Scientist: The target is GldH, a gliding motility lipoprotein from Bacteroidota, or possibly one domain of it.

Its sequence: MKLSIHHPNKTANLFTLGSFLLSLLLTSCDLNTGVFEKNVAIPGHQWESSFKPEITFDVQDTTALYNVYLVLRHTDAYNFNNIWIRATVQEPGSAEAKNQQYDLALATNQSGWLGTAMDDIYETRLLIQPQTKFRKTGEYHFTIEQLMREDPLKNVLNAGIRVEKIK

The starting minibinder, 82 residues long: MSEEMREALERLRERIEELERMAEATGMAENVARLRRRFDEFAAEAERLDEEEFWRRYRPLKKIGGFYRSRARYILRRLAEQ

The two are predicted to dock like this:
């Protein structure tokens, strides 16, 4: 899913070799990240509880450990110091999805906003599944549902999933 | 100290002054006073800090100020709705 990359004629061999080496560099950078991230835009920056971002992640290495994060982008006008979330995960070939609820901190009185700031926008990566294995190859389906009493929940720009391979 | 650093320091000072004006009405006086003390300590040292250390000291205060402003404004809106 993401994008960070030639024979018997002497002239053609030199040109194709140069293109091939450049292609290998680009391909190697893209293929060696070990990170998947997808963020879904929240319509109008007002997150209705009925709007449930969906993210899919394809797993090919079932022997590795991964960290799974909820990724949230919000403005400095976000009203609360936390967010209640329900995350669901459906494994490849499974008819049922597992869900878990999280009370995730976005700020504390001691530290303020916990996310990384860009101007007045904060991005927080909230570890929800540390050092986990994905036991099956294939496509995993995540959904994210906001469970706050404010509905629509204002001042949320994006919600997403980040998956990092650990070594 | 660079112009960018001076502007950031000024913006943070202004933010804290705004919070101080709202502190009694919002019940945040103790929190804002603590932020002010940390800011004054940073500001007193700011000209002697190299750029990396300046931003390392600045960012935590900006994050606190930003959250306090959001919280204070939310409280005032709720009070105005009564």
């Amino acid at each position: 899913m993401k994008l960070s990359i030639h024979h018997p004629n002497k002239t053609a061999n030199l040109f194709t070799l140069g293109s091939f080496l450049l292609s290998l560099l680009l391909t190697s950078c893209d293929l060696n990240t070990g990170v998947f991230e997808k963020n879904v835009a929240i319509p109008g920056h007002q997150w209705e509880s009925s709007f449930k971002p969906e993210i899919t992640f394809d797993v090919q290495d079932t022997t590795a450990l991964y960290n799974v994060y909820l990724v949230l982008r919000h403005t400095d006008a976000y009203n609360f110091n936390n967010i209640w979330i329900r995350a669901t995960v459906q494994e490849p070939g499974s008819a049922e999805a597992k869900n878990q609820q999280y009370d995730l901190a976005l700020a504390t009185n001691q530290s303020g906003w916990l996310g990384t700031a860009m101007d007045d926008i904060y991005e927080t990566r909230l570890l929800i599944q540390p050092q986990t294995k994905f036991r099956k190859t294939g496509e995993y389906h995540f959904t994210i549902e906001q469970l706050m009493r404010e509905d629509p929940l204002k001042n949320v720009l994006n919600a997403g999933i980040r998956v990092e391979k650990i070594k | 100290m660079s112009e960018e650093m001076r502007e950031a320091l000024e913006r943070l000072r202004e933010r804290i002054e705004e919070l101080e004006r709202m502190a009694e009405a919002t019940g945040m006086a103790e929190n804002v006073a603590r932020l002010r003390r940390r800011f004054d300590e940073f500001a007193a040292e700011a000209e002697r800090l190299d750029e990396e250390e300046f931003w390392r000291r600045y960012r935590p205060l900006k994050k606190i100020g930003g959250f306090y402003r959001s919280r204070a404004r939310y409280i005032l809106r709720r009070l105005a709705e009564q």

Where do they meet?

Colleague: The binder's third helix lies against the target's loop at Asp76 to Asn81 and the loops and strands from Ala107 to Tyr122. The structures are models, so every effect on binding is a prediction, not a measurement.

Scientist: What about substituting binder Phe67 to Tyr, Tyr68 to Thr and Ser70 to Trp? Phe67 rests against target Asn81, Ala107, Thr108, Gly112 and Trp113. Tyr68 hydrogen-bonds to the backbone of target Asn109, and Ser70 to that of Asp76 through Tyr78.

Colleague: Predicted affinity decreases sharply. No reliable binding arrangement emerges, so crowding from the larger side chains is only a guess. The start remains the working design.

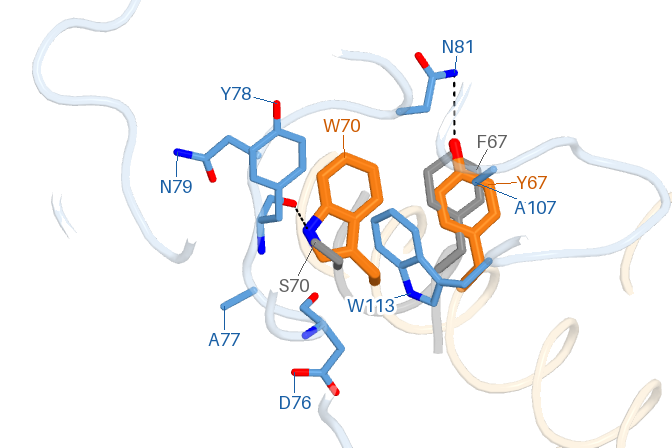
Phe67 to Tyr and Ser70 to Trp near target Ala77, Asn81 and Trp113, with old side chains gray, new ones orange and target residues blue. Throughout, dashed lines are the polar contacts of just the one model drawn; the description keeps to bonds found in a majority of the models.

Scientist: And Glu7 to Ala, Asn31 to Arg and Gly66 to Ser? Glu7 has no lasting contact, Asn31 grazes target Asn109, and Gly66 skims target Asp76, Trp113 and Tyr122.

Colleague: That is predicted to be beneficial, and becomes the working design. Arg31 hydrogen-bonds to target Asn109, and Ser66 to target Trp113 and Tyr122. A small hydroxyl plausibly suits those aromatic residues' polar groups, though no substitution is isolated.

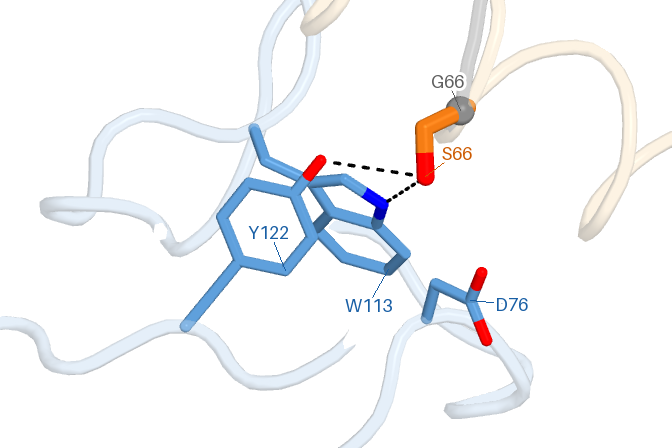
Gly66 to Ser beside target Asp76, Trp113 and Tyr122.

Scientist: Suppose Lys62 and Lys63 both go to Tyr, and Arg77 to Lys. Lys62 hydrogen-bonds to target Asp119's backbone and Tyr122, Lys63 to the backbone of target Trp113 and Gly115, and Arg77 to target Asn79.

Colleague: A large predicted loss, so none is kept. Tyr62 bonds to target Asp120 and Tyr63 to target Ala117, while Lys77 sits near the like-charged target Lys154. Losing the backbone pairing with Trp113, and positive charge near the aspartates, may both hurt.

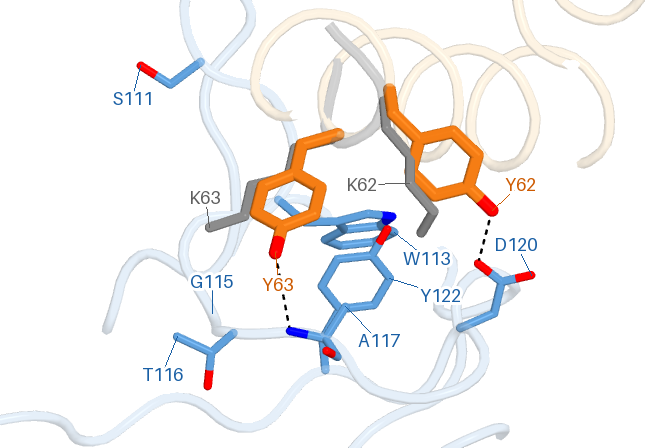
Lys62 to Tyr and Lys63 to Tyr near target Trp113, Ala117, Asp120 and Tyr122.

Scientist: How about Lys62 to Trp, Ser66 to Leu and Phe67 to Trp? Lys62 and Ser66 both bond to target Tyr122, and Phe67 leans on target Trp113 and its neighbors.

Colleague: It ranks far worse and is dropped. The complex cannot be modeled with confidence; perhaps the site has no room for so much bulk.

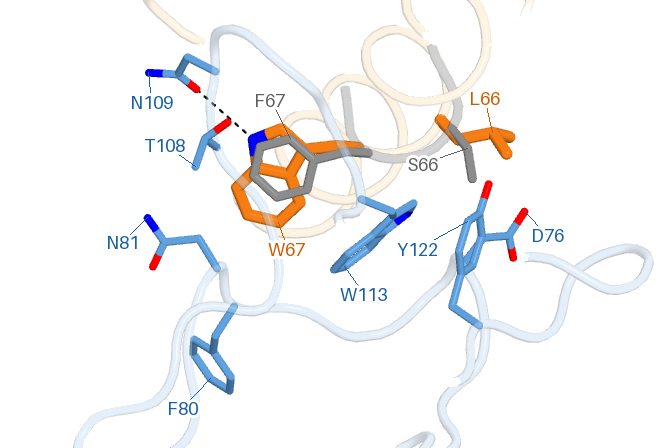
Ser66 to Leu and Phe67 to Trp near target Asn81, Trp113 and Tyr122.

Scientist: What if Arg31 and Arg71 both become Lys? They hydrogen-bond to target Asn109 and the backbone of target Asn79, respectively.

Colleague: The pair scores below the working design, which stands. Lys31 touches Asn109 without bonding, and Lys71 switches its bond to Asn109. Charge is preserved, and these shifts don't establish a cause.

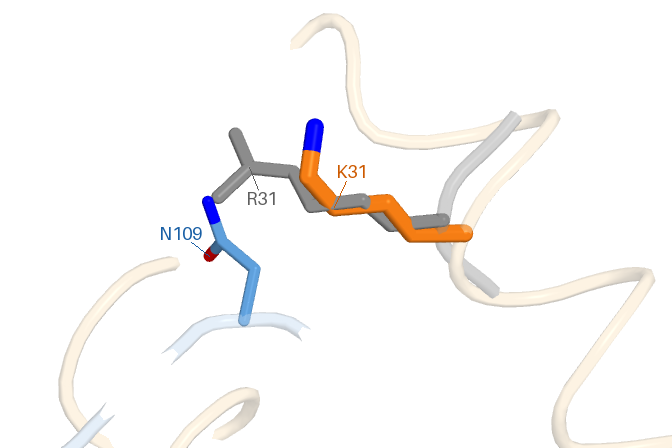
Arg31 to Lys beside target Asn109.

Scientist: Take Met22 to Phe, Lys63 to Arg and Ile64 to Leu. Met22 makes no stable contact, Lys63 pairs backbones with target Trp113, and Ile64 covers target Gln110, Ser111 and Gly112.

Colleague: This is predicted to be strongly deleterious and is discarded. Arg63 still bonds to the target strand, but the backbone pairing disappears, as does Arg77's bond to target Asn79. Leu64 touches only Ser111, suggesting a poorer fit along the strand.

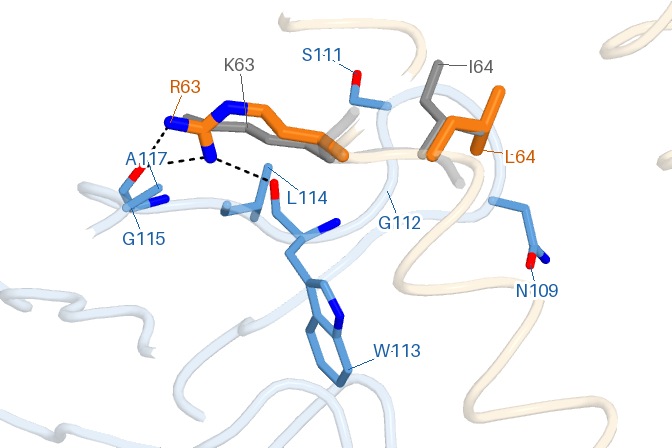
Lys63 to Arg and Ile64 to Leu along target Ser111 to Gly115.

Scientist: And Pro60 to Ala with Arg71 to Gln? Pro60 brushes target Ser111, and Arg71 bonds to target Asn79's backbone.

Colleague: Predicted affinity increases, and both enter the working design. Ala60 still brushes Ser111, Gln71 only grazes target Asn109, and Ser70 loses its bond to target Asp76. The contacts don't explain the gain, though alanine may steady the helix better than proline.

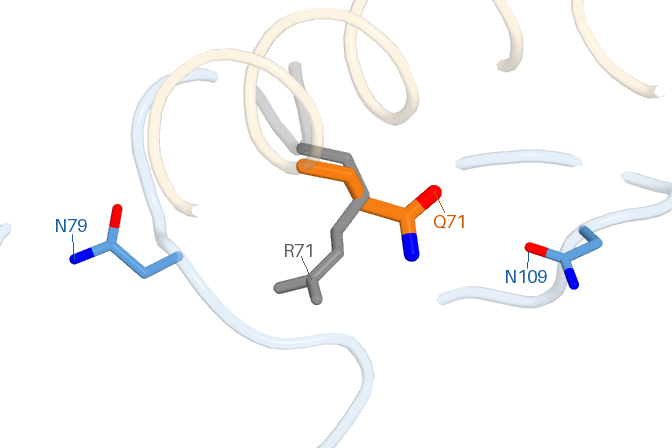
Arg71 to Gln near target Asn79 and Asn109.

Scientist: What of Glu10 to Gln, Glu47 to Ser and Asp50 to Gly? None keeps contact with the target.

Colleague: They are predicted to be neutral and aren't adopted. The replacements also stay off the interface, so these negative charges appear dispensable.

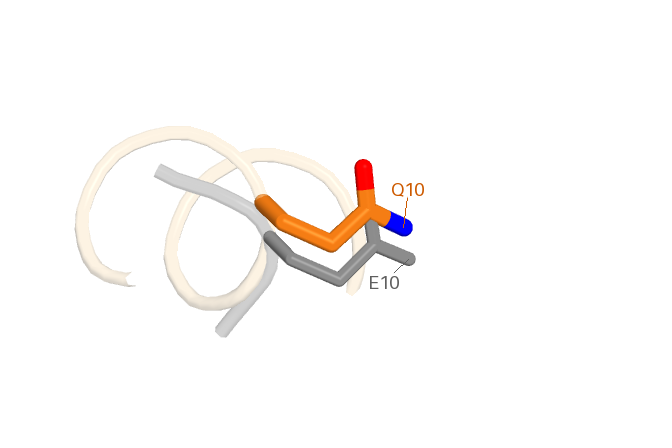
Glu10 to Gln, with no target residue close enough to draw.

Scientist: Consider Lys63 to Arg with Ile64 to Tyr. Lys63 holds the backbone of target Trp113 and Gly115 and lies against Tyr122; Ile64 covers target Gln110 to Gly112.

Colleague: The pair scores far below the working design and is set aside. Arg63 adds a bond to target Leu114, and Tyr64 one to target Gln110. However, Arg31 and Tyr68 lose packing against target Asn109, and Phe67 against target Thr108. Larger residues may shift the helix at a cost that extra bonds cannot repay.

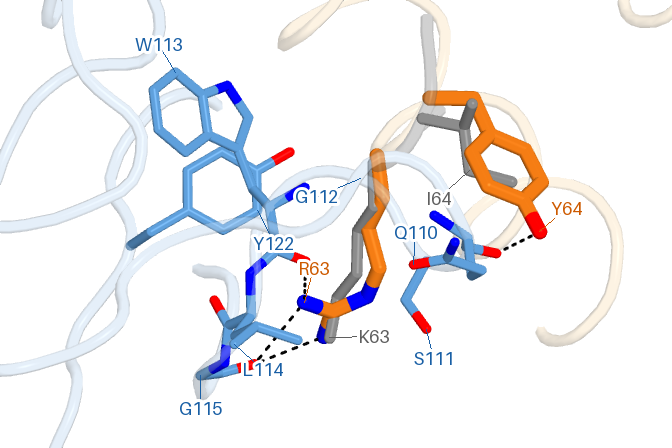
Lys63 to Arg and Ile64 to Tyr along target Gln110 to Gly115.

Scientist: What about Gln at both Tyr68 and Ser70? Tyr68 lies against target Asn109 and bonds to its backbone, while Ser70 bonds to target Tyr78's backbone.

Colleague: That ranks worse, leaving the working design unchanged. Gln70 reaches target Ala77, Tyr78, Asn79 and Trp113, but Gln68 loses contact altogether. The missing ring may outweigh those additions.

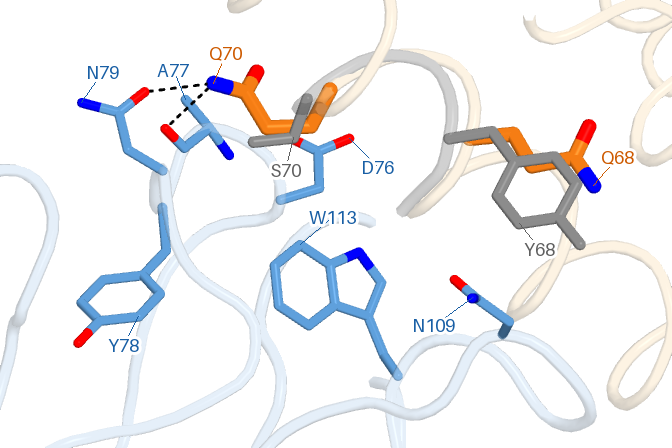
Tyr68 to Gln and Ser70 to Gln near target Ala77, Asn79 and Asn109.

Scientist: Now Leu19 to Val, Arg31 to Glu and Arg38 to Leu? Leu19 has no lasting target contact, Arg31 bonds to target Asn109, and Arg38 skims target Gln110.

Colleague: A predicted gain, and all three join the working design. Glu31 merely grazes Asn109, and Val19 and Leu38 stay off the target. Binder Arg34, however, now lies against Gln110 and bonds to its backbone. Removing nearby positive charges may let it settle there.

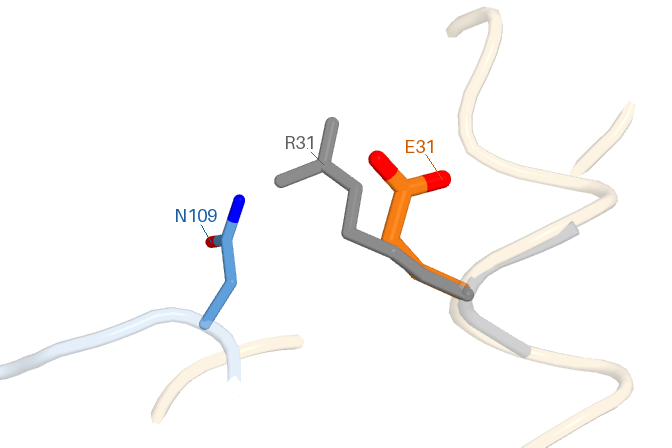
Arg31 to Glu beside target Asn109.

Scientist: And Ala60 to Pro, Phe67 to Leu and Arg77 to Gln? Ala60 and Arg77 lightly touch target Ser111 and Asn79, respectively, while Phe67 spans the patch around target Ala107 and Trp113.

Colleague: Predicted affinity decreases greatly, so they are rejected. Leu67 no longer reaches target Asn81 or Thr108, and Gln77 loses contact. Leucine probably underfills the ring's space, although the proline could contribute too.

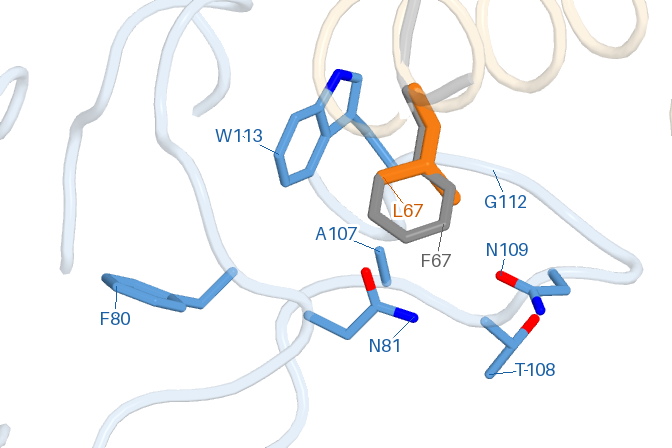
Phe67 to Leu among target Asn81, Ala107, Thr108 and Trp113.

Scientist: How do Ile64 to Leu and Tyr74 to Glu fare? Ile64 touches target Ser111, and Tyr74 rests on target Asn79 and Phe80.

Colleague: They are predicted to be deleterious and aren't retained. Leu64 keeps Ser111, but Glu74 loses Phe80, and Ser70 stops packing against target Ala77. Binder Arg69 gains a salt bridge to target Asp76, apparently too little to replace the aromatic contact.

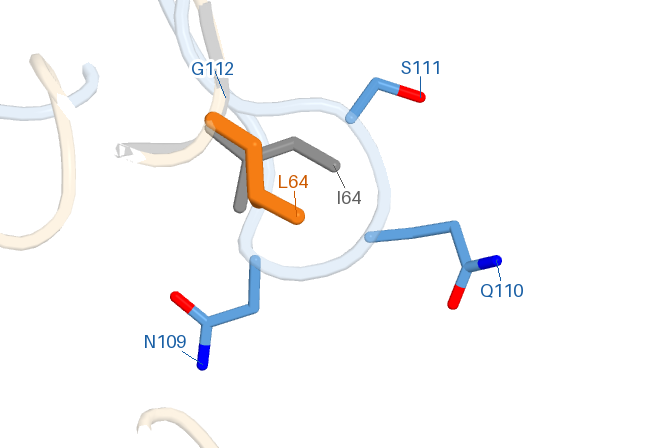
Ile64 to Leu near target Gln110, Ser111 and Gly112.

Scientist: What about Lys63 to His with Tyr68 to Ile? Lys63 bonds to the backbone of target Trp113 and Gly115, and Tyr68 to that of target Asn109.

Colleague: This ranks worse, and the working design stays. His63 keeps Trp113 but misses Gly115, and Ile68 has no stable contact. Both replacements may lack the reach of the originals.

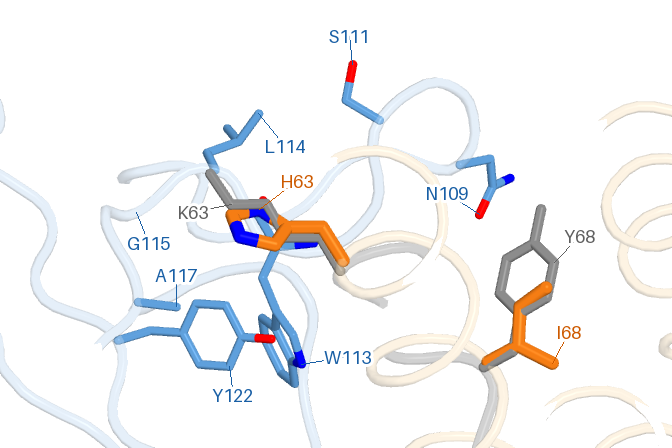
Lys63 to His and Tyr68 to Ile near target Asn109, Trp113 and Gly115.

Scientist: And Ile64 to Leu, Gln71 to Pro and Tyr74 to Lys? Ile64 contacts target Ser111, while target Asn79 and Phe80 are grazed by Gln71 and covered by Tyr74.

Colleague: The predicted loss is large, so none carries forward. Lys74 bonds to Asn79 but loses Phe80, and Pro71 makes no lasting contact. Despite new bonds elsewhere, Lys63's backbone pairing with target Trp113 and Ser70's bond to target Tyr78 vanish. Proline may distort the binding helix.

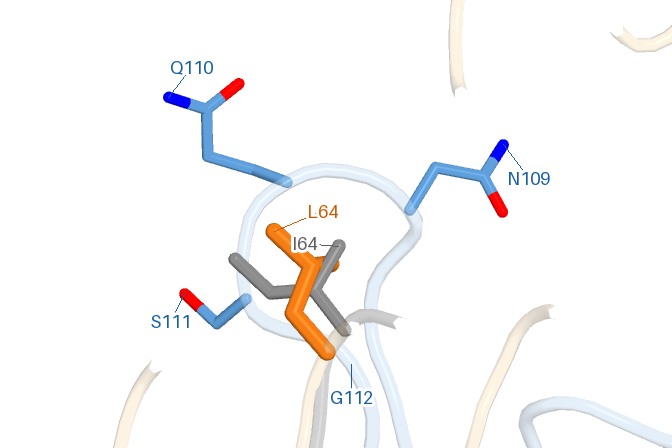
Ile64 to Leu beside target Asn109 to Gly112.

Scientist: Which design comes out best overall?

Colleague: The working design from the round that introduced Val19, Glu31 and Leu38, which also carries Ala7, Ala60, Ser66 and Gln71. It ranks far better than the start, with a confidently predicted interface.

Its sequence: MSEEMRAALERLRERIEEVERMAEATGMAEEVARLRRLFDEFAAEAERLDEEEFWRRYRALKKIGSFYRSQARYILRRLAEQ

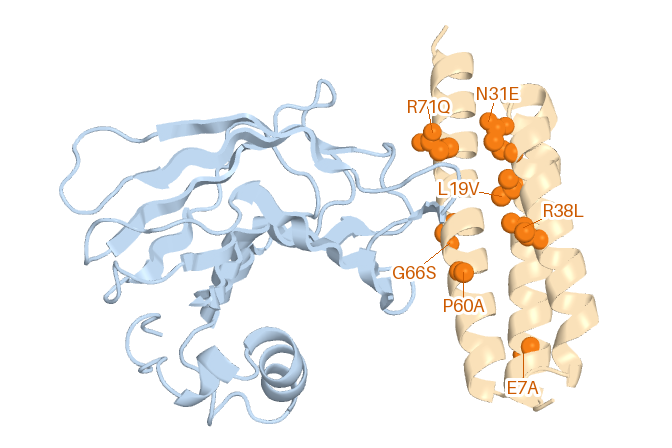
The final complex, with the target pale blue, the binder pale orange and side chains that differ from the start as orange spheres.

Scientist: So what does this target want from a binder?

Colleague: The predictions favor an intact helix that reaches the target's exposed backbone. Binder Lys62 suits target Asp119 and Asp120, Lys63 follows target Trp113 and Gly115, and Ile64 sits against target Ser111. Aromatic rings cover three patches: Phe67 by target Ala107 and Trp113, Tyr68 at target Asn109, and Tyr74 at target Asn79 and Phe80. Small polar serines are favored at binder positions 66 and 70, and Arg34 adds a hold on target Gln110 from the second helix.

They disfavor extra bulk at those lysines and serines, replacing the rings, and proline in the binding helix. Extra hydrogen bonds often fail to offset lost packing. Since every round combines substitutions, each single-position preference remains an inference.